# Mutating an antibody Fv against endoribonuclease YoeB

The starting design was an antibody Fv modelled against a mostly helical face of endoribonuclease YoeB.

Target sequence: MRLVFENQGWEDYTSWLKNDRKMLVRINKLIEDVLRDPFTGIGKPEPLKFHLPGAWSRRIDDEHRLVYLVTDEEIIVLAARYHY

Starting Fv: VH: DVQLQESGPSLVKPSQTLSLTCSVTGDSVASDLWSWIRKFPGNRLEYMGYVYLEDIIYYNPSLKSRISITRDTSKNQYYLDLNSVTTEDTATYYCANDNYNYWGQGTLVTVSA VL: DIVLTQSPATLSVTPGNSVSLSCRASQSVFAFLHWYQQKSHESPRLLIKAATDRISGIPSRFSGSGSGTDFTLSINSVETEDFGMYFCQQELLGPITFGGGTKLEIK

The predicted pose of the binder on its target:
Amino acid sequence: MRLVFENQGWEDYTSWLKNDRKMLVRINKLIEDVLRDPFTGIGKPEPLKFHLPGAWSRRIDDEHRLVYLVTDEEIIVLAARYHY
Amino acid sequence: DVQLQESGPSLVKPSQTLSLTCSVTGDSVASDLWSWIRKFPGNRLEYMGYVYLEDIIYYNPSLKSRISITRDTSKNQYYLDLNSVTTEDTATYYCANDNYNYWGQGTLVTVSA
Amino acid sequence: DIVLTQSPATLSVTPGNSVSLSCRASQSVFAFLHWYQQKSHESPRLLIKAATDRISGIPSRFSGSGSGTDFTLSINSVETEDFGMYFCQQELLGPITFGGGTKLEIK
Repeated sequence: MRLVFENQGWEDYTSWLKNDRKMLVRINKLIEDVLRDPFTGIGKPEPLKFHLPGAWSRRIDDEHRLVYLVTDEEIIVLAARYHY
Repeated sequence: DVQLQESGPSLVKPSQTLSLTCSVTGDSVASDLWSWIRKFPGNRLEYMGYVYLEDIIYYNPSLKSRISITRDTSKNQYYLDLNSVTTEDTATYYCANDNYNYWGQGTLVTVSA
Repeated sequence: DIVLTQSPATLSVTPGNSVSLSCRASQSVFAFLHWYQQKSHESPRLLIKAATDRISGIPSRFSGSGSGTDFTLSINSVETEDFGMYFCQQELLGPITFGGGTKLEIK
């Protein structure tokens, strides 16, 4: 399974290295778990159905979410900041 | 005002467990990221691991089967346990919050028979 | 594991001159590279995070540049207090690793 970042997802992800490294390590833990099983695990995985079909969300914290698409071959990170 | 201080034995025998304590003042071990880093003879550094929150722990894969990093929030301390040491584990051990540039002074641990 | 190769191993400089220290990664680490200083008998000190971002309190004569595999720490007008060891470190998703270091010494 390949890990892919769309532009917004990459901007969010790399911003945490500069702004708050603790958030980066939280996101890394979530990504590891998404790669293991995209649909179950830590962070309360939820489908975003009508808003973004095929996409899922996991909680980074109370304010921020990891949003990703699941395809047959890829996990595509769309966002890693703010609520969906 | 954040201060970190390592404590523990300076000499450990091969095959034993190296146990170190980091005492933290001025910040809480419960709410931040806390690391162990060591410097070998010859000036080589190794990032050993960190603890952050109850379920976010990083261990260097080269140490994964031997290392444990834990904390005691009531004492505001966090700990390094390194099992089955050899002479190759002789190093200066630092506790750190490297995100904010807070470091202990380092403690030299020698592993020898 | 991502290997970080620092060069030169030793760099001799007269105070007042400028120097550049090199760090090369075995594969792209994007901007996930940090620079540390360690003087004799002191703990390491983070100078630059994320390739370019100088840490608060670090003198402006220190700067970082590069991305991907090639990174540079520049010291403009070296002062006597700058002598010591310099290490790069990466933390892209895999094992966190350090380079082997560059010793900056007086010429």

Numbering is sequential along each chain. All structures and binding outcomes here are computed predictions, not measurements.

Heavy-chain L33, Y50, Y52 and I56 surrounded target V25, while D32 formed a salt bridge with target K22 and Y52 hydrogen-bonded to target R26. Light-chain F30 rested on target W10, and F32 lay among target W10, Y13, T14, L17 and L24. Light-chain E91 paired with target R21, and K49, A50 and D53 met target K18.

Each variant was built on the best design so far, the baseline, and compared with it.

## Heavy-chain Y50→S, light-chain F30→W and D53→N

Owing to Y50→S, F30→W and D53→N together, the predicted complex weakened greatly. No reliable pose emerged, so the new contacts are unknown. Serine removed the CDR-H2 ring beside target V25, tryptophan added bulk at target W10, and asparagine removed a negative charge near target K18. Any could have contributed.

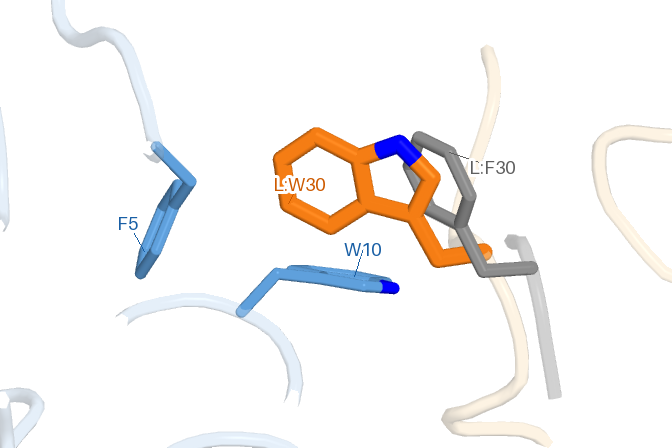
Light-chain F30→W near target F5 and W10, with the old side chain gray, the new one orange and target residues blue. Throughout, dashed lines are the polar contacts of just the one model drawn; the description keeps to bonds found in a majority of the models.

## Heavy-chain S31→G and I56→Y, light-chain A50→L

With S31→G, I56→Y and A50→L, predicted affinity fell sharply, and the Fv could not be placed with confidence. Heavy-chain S31 had only grazed target K22. Heavy-chain I56 had lain against target V25, R26 and K29, and light-chain A50 against target L17 and K18, so larger side chains may have crowded these sites.

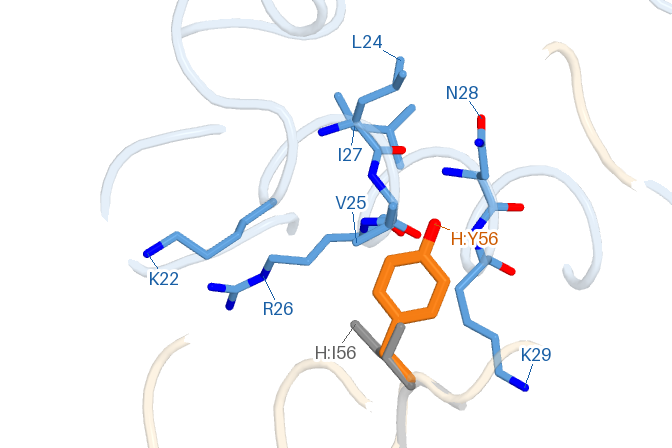
Heavy-chain I56→Y, laid onto the earlier pose, near target V25, R26 and K29.

## Heavy-chain D32→Q and L53→D, light-chain D53→E

Checked in silico, D32→Q, L53→D and D53→E looked like a large downgrade, with no dependable pose. Neutral glutamine could not keep the CDR-H1 salt bridge to target K22. The other mutations put an acid near target R26 and lengthened one beside target K18, but these plausible charge matches did not rescue the set.

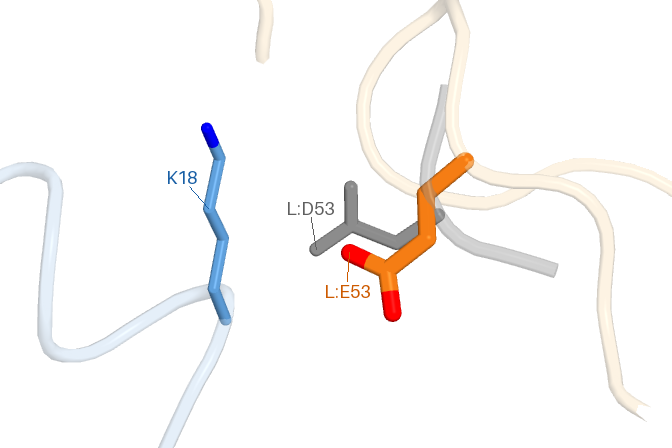
Light-chain D53→E beside target K18.

## Heavy-chain Y50→W and L53→I and D98→T

Owing to Y50→W, L53→I and D98→T, the modelled complex became far weaker and its pose uncertain. L53 and D98 had only brushed target R26 and R21, respectively. Y50 had firmer contact, with target V25, making the bulkier tryptophan a reasonable but unproven suspect.

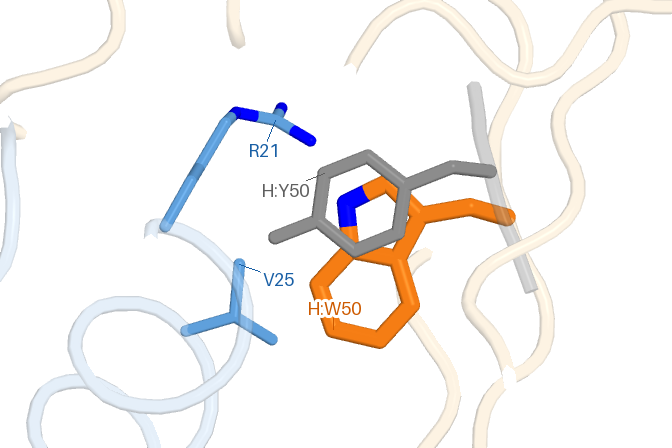
Heavy-chain Y50→W near target R21 and V25.

## Heavy-chain Y50→T, light-chain A31→E and F32→Y

For Y50→T, A31→E and F32→Y, predicted affinity dropped steeply, and no trustworthy pose was found. Threonine removed the ring at target V25, and glutamate replaced an alanine that skimmed target L17. Tyrosine added a hydroxyl within the largely hydrophobic patch around light-chain F32, where burying it could be costly.

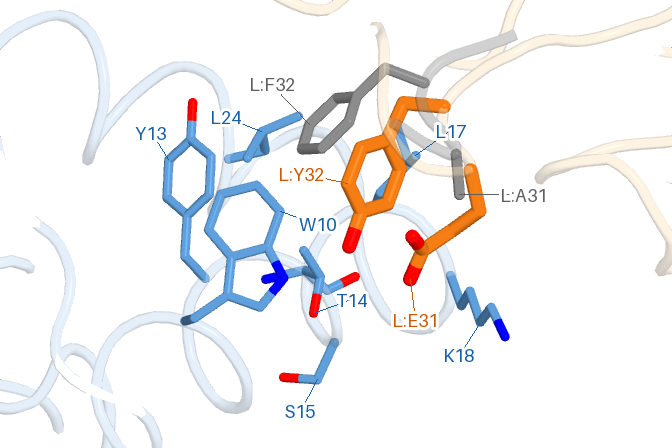
Light-chain F32→Y and A31→E, laid onto the earlier pose, near target W10, Y13, T14, L17 and L24.

## Heavy-chain Y52→I, light-chain E91→W

In silico, Y52→I with E91→W looked far worse and gave no settled pose. Isoleucine could not supply tyrosine's side-chain hydrogen bond to target R26, nor could tryptophan keep the CDR-L3 salt bridge to target R21. Losing polar partners for these arginines may explain the result.

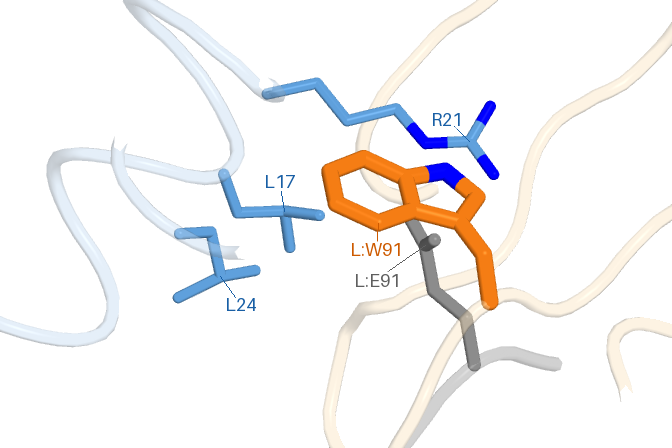
Light-chain E91→W near target L17, R21 and L24.

## Heavy-chain L53→G, light-chain F32→V

Owing to L53→G and F32→V, the predicted complex weakened, again without a reliable pose. The leucine had scarcely reached target R26, whereas the phenylalanine had spanned the patch from target W10 to L24. Valine was probably too small to fill that space. The starting design remained the baseline.

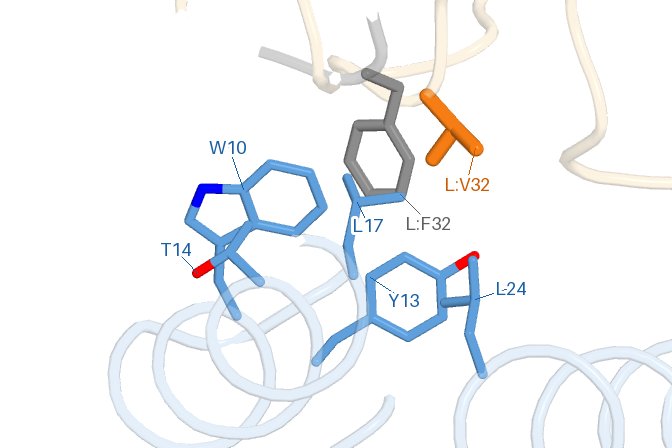
Light-chain F32→V among target W10, Y13, T14, L17 and L24.

## Heavy-chain A30→T, D98→S and N99→D

Together, A30→T, D98→S and N99→D improved predicted affinity. In CDR-H3, D98 had only grazed target R21, while S98 made a backbone hydrogen bond with it and lay against target K22. Position 99 still just brushed R21, and position 30 had no lasting contact.

Heavy-chain D32 lost its salt bridge to target K22, and L33 lost contact with that lysine. The small serine may have let the loop settle closer, though its effect was not isolated. All three mutations entered the baseline.

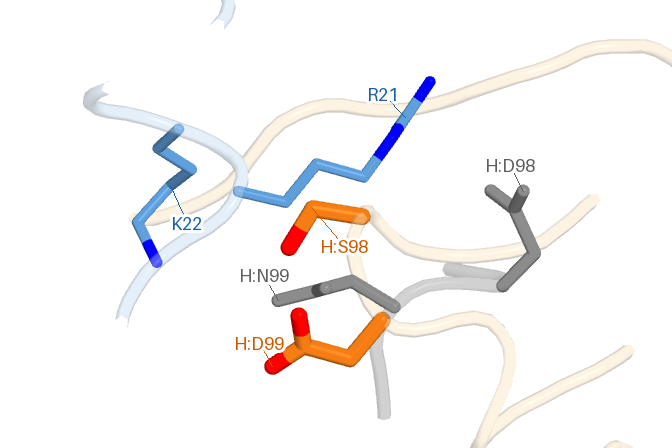
Heavy-chain D98→S and N99→D near target R21 and K22, with the old binder laid onto the new pose.

## Heavy-chain S98→I and D99→N, light-chain E91→S

Checked computationally, S98→I, D99→N and E91→S looked like a downgrade, and the pose changed. Heavy-chain I98 lost steady target contact, and N99 moved to target L52. Light-chain S91, without the salt bridge to target R21, touched target L52 and hydrogen-bonded to the backbone of target H51. Weakening the hold on R21 from both chains may have let the Fv shift.

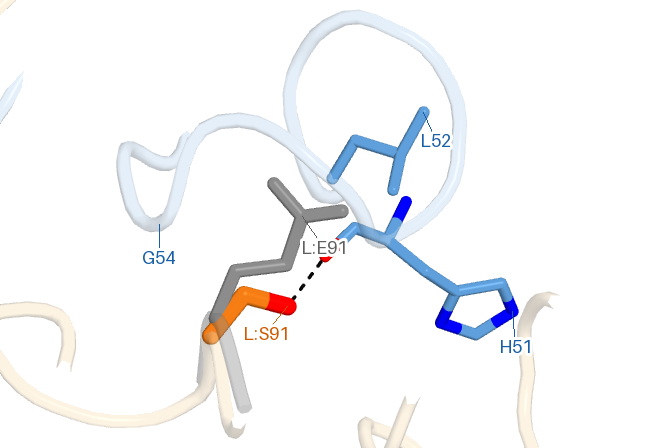
Light-chain E91→S near target H51, L52 and G54, with the old binder laid onto the new pose.

## Heavy-chain Y50→H and L53→F

Owing to Y50→H and L53→F, the modelled complex weakened. H50 still met target V25, and F53 made fuller contact with target R26 than leucine had, so the contacts do not explain the decline. A smaller, more polar ring may suit the valine less well.

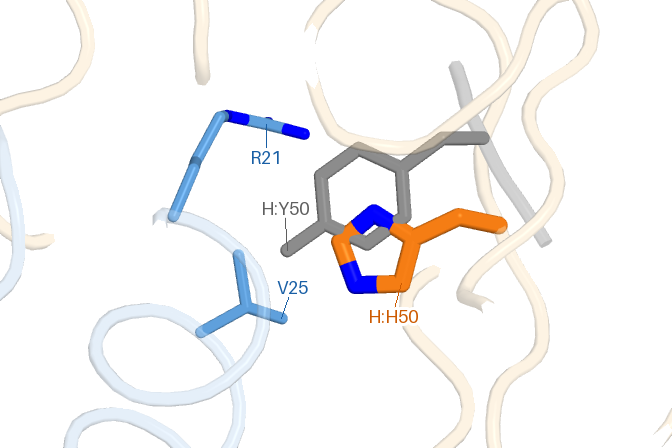
Heavy-chain Y50→H near target R21 and V25.

## Heavy-chain L53→G, light-chain A31→E

Pairing L53→G with A31→E raised predicted affinity. Glycine gave up a faint contact with target R26, while neighboring heavy-chain Y52 recovered a hydrogen bond to R26 that the baseline had lacked. Light-chain E31 lightly touched target W10 and T14 as well as L17. Glycine may have given CDR-H2 room to adjust.

Both mutations were carried forward. Each had appeared in a losing variant that also altered light-chain F32, which casts suspicion on those F32 mutations, although the baseline had since changed.

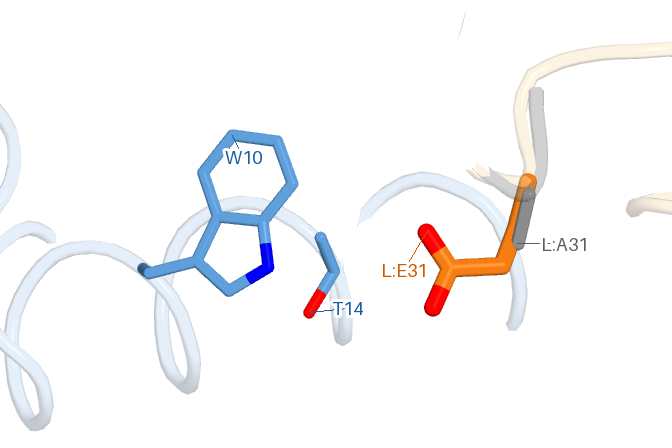
Light-chain A31→E near target W10 and T14.

## Heavy-chain Y100→F, light-chain F30→G

In silico, Y100→F with F30→G looked like a major downgrade, leaving the pose unresolved. Heavy-chain Y100 had lain against target R21 and hydrogen-bonded to it, and phenylalanine lacked its hydroxyl. Glycine removed the whole CDR-L1 ring that had covered target W10. This variant could not separate the two losses.

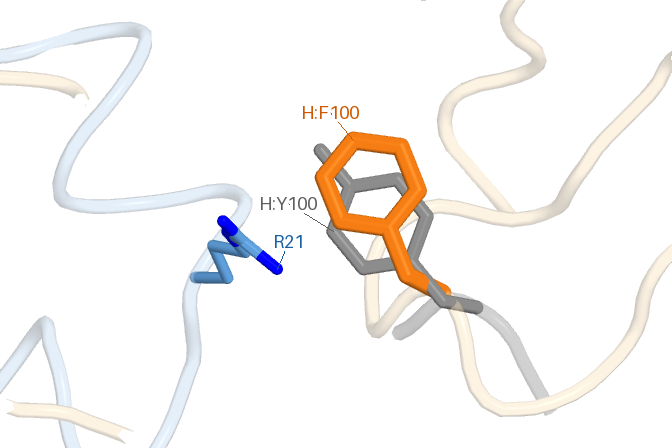
Heavy-chain Y100→F beside target R21.

## Heavy-chain Y100→T and N101→D, light-chain P95→V

Owing to Y100→T, N101→D and P95→V, the predicted complex strengthened. None of the new residues touched the target steadily, and T100 gave up tyrosine's contacts with target R21. Elsewhere, heavy-chain D32 regained its salt bridge to target K22, light-chain E31 settled against target T14, and light-chain L93 reached target L3.

The benefit was presumably indirect, perhaps through loop shape. Since the Y100 hydrogen bond was dispensable here, F30→G became the likelier cause of the preceding decline. All three mutations joined the baseline.

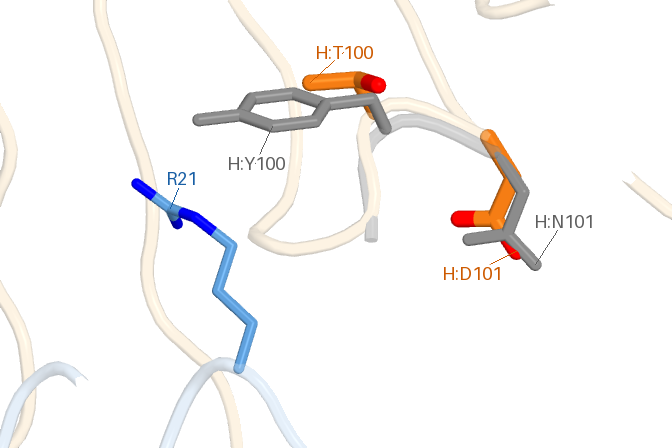
Heavy-chain Y100→T and N101→D, with target R21.

## Heavy-chain Y52→K, light-chain L93→F

With Y52→K and L93→F, predicted affinity fell heavily. Tyrosine had lain against target K22 and R26 and hydrogen-bonded to R26. Lysine merely brushed K22, and its positive charge was probably unwelcome between these basic residues. Light-chain F93 kept contact with target Y13 but exchanged target L3 for F5, with an unknown effect of its own.

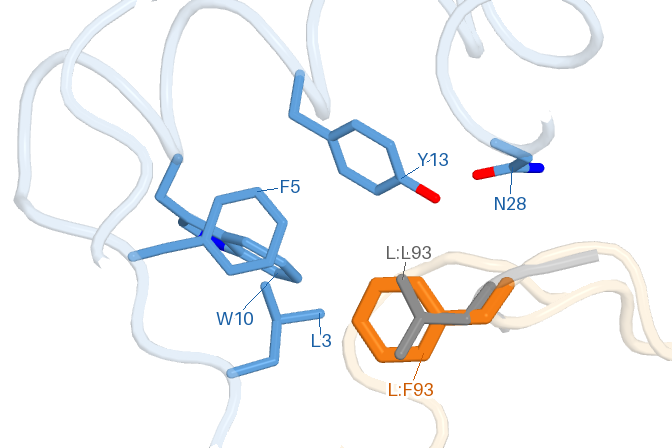
Light-chain L93→F near target L3, F5 and Y13.

## Light-chain E31→D and G94→A

Checked in silico, E31→D with G94→A looked like a downgrade. Aspartate kept the charge but lost the contact with target T14 and only skimmed target L17, suggesting that reach mattered. Alanine grazed target N28 as glycine had, though it may have restricted the loop. Neither mutation was kept.

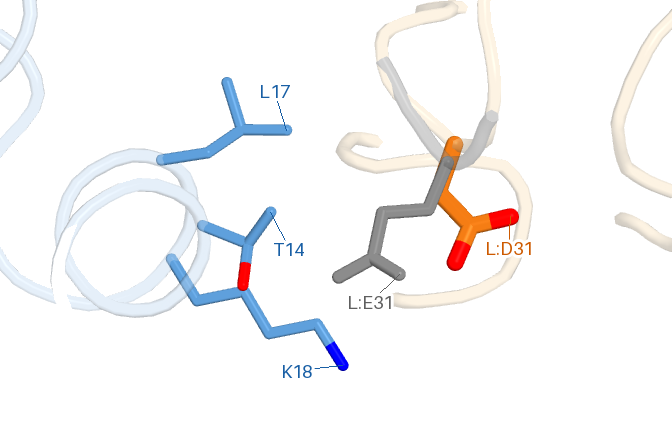
Light-chain E31→D near target T14, L17 and K18.

## The final design

The best design carried heavy-chain A30→T, L53→G, D98→S, N99→D, Y100→T and N101→D, with light-chain A31→E and P95→V. Its predicted binding was far better than that of the start, and its interface was modelled with confidence.

Final Fv: VH: DVQLQESGPSLVKPSQTLSLTCSVTGDSVTSDLWSWIRKFPGNRLEYMGYVYGEDIIYYNPSLKSRISITRDTSKNQYYLDLNSVTTEDTATYYCANSDTDYWGQGTLVTVSA VL: DIVLTQSPATLSVTPGNSVSLSCRASQSVFEFLHWYQQKSHESPRLLIKAATDRISGIPSRFSGSGSGTDFTLSINSVETEDFGMYFCQQELLGVITFGGGTKLEIK

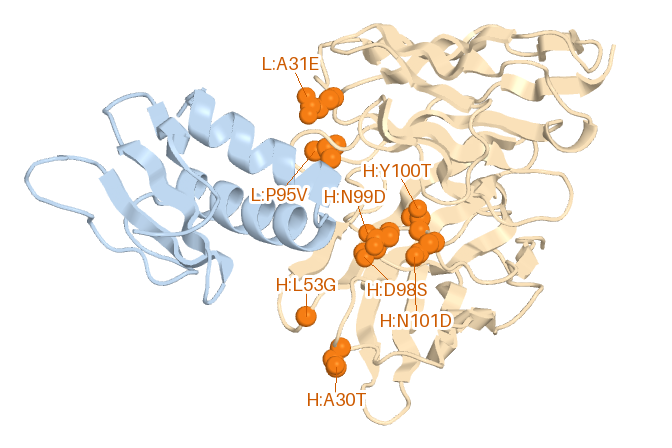
The final complex, with the target pale blue, the binder pale orange and side chains that differ from the start as orange spheres.

## What YoeB wants from a binder

The predictions favored hydrophobic cover for target W10, Y13, L17 and L24, chiefly from light-chain F30 and F32. Light-chain A50 fitted beside target L17 and K18, and L93 beside target L3 and Y13. Heavy-chain L33 and Y50 covered target V25, and every variant replacing Y50 fared worse.

The basic residues were best matched by acids and hydrogen-bonding groups: light-chain E91 and the small heavy-chain S98 at target R21, heavy-chain D32 at target K22, and heavy-chain Y52 at target R26. Around the edges, the favored combinations included glycine at heavy-chain 53 and glutamate at light-chain 31, long enough to reach target T14.

Because mutations came in groups, these preferences remain inferences. The predictions argued against shrinking or enlarging the central aromatics, removing the acids paired with target R21 and K22, or placing a positive charge between target K22 and R26. They favored keeping that core while adjusting the loop residues around it.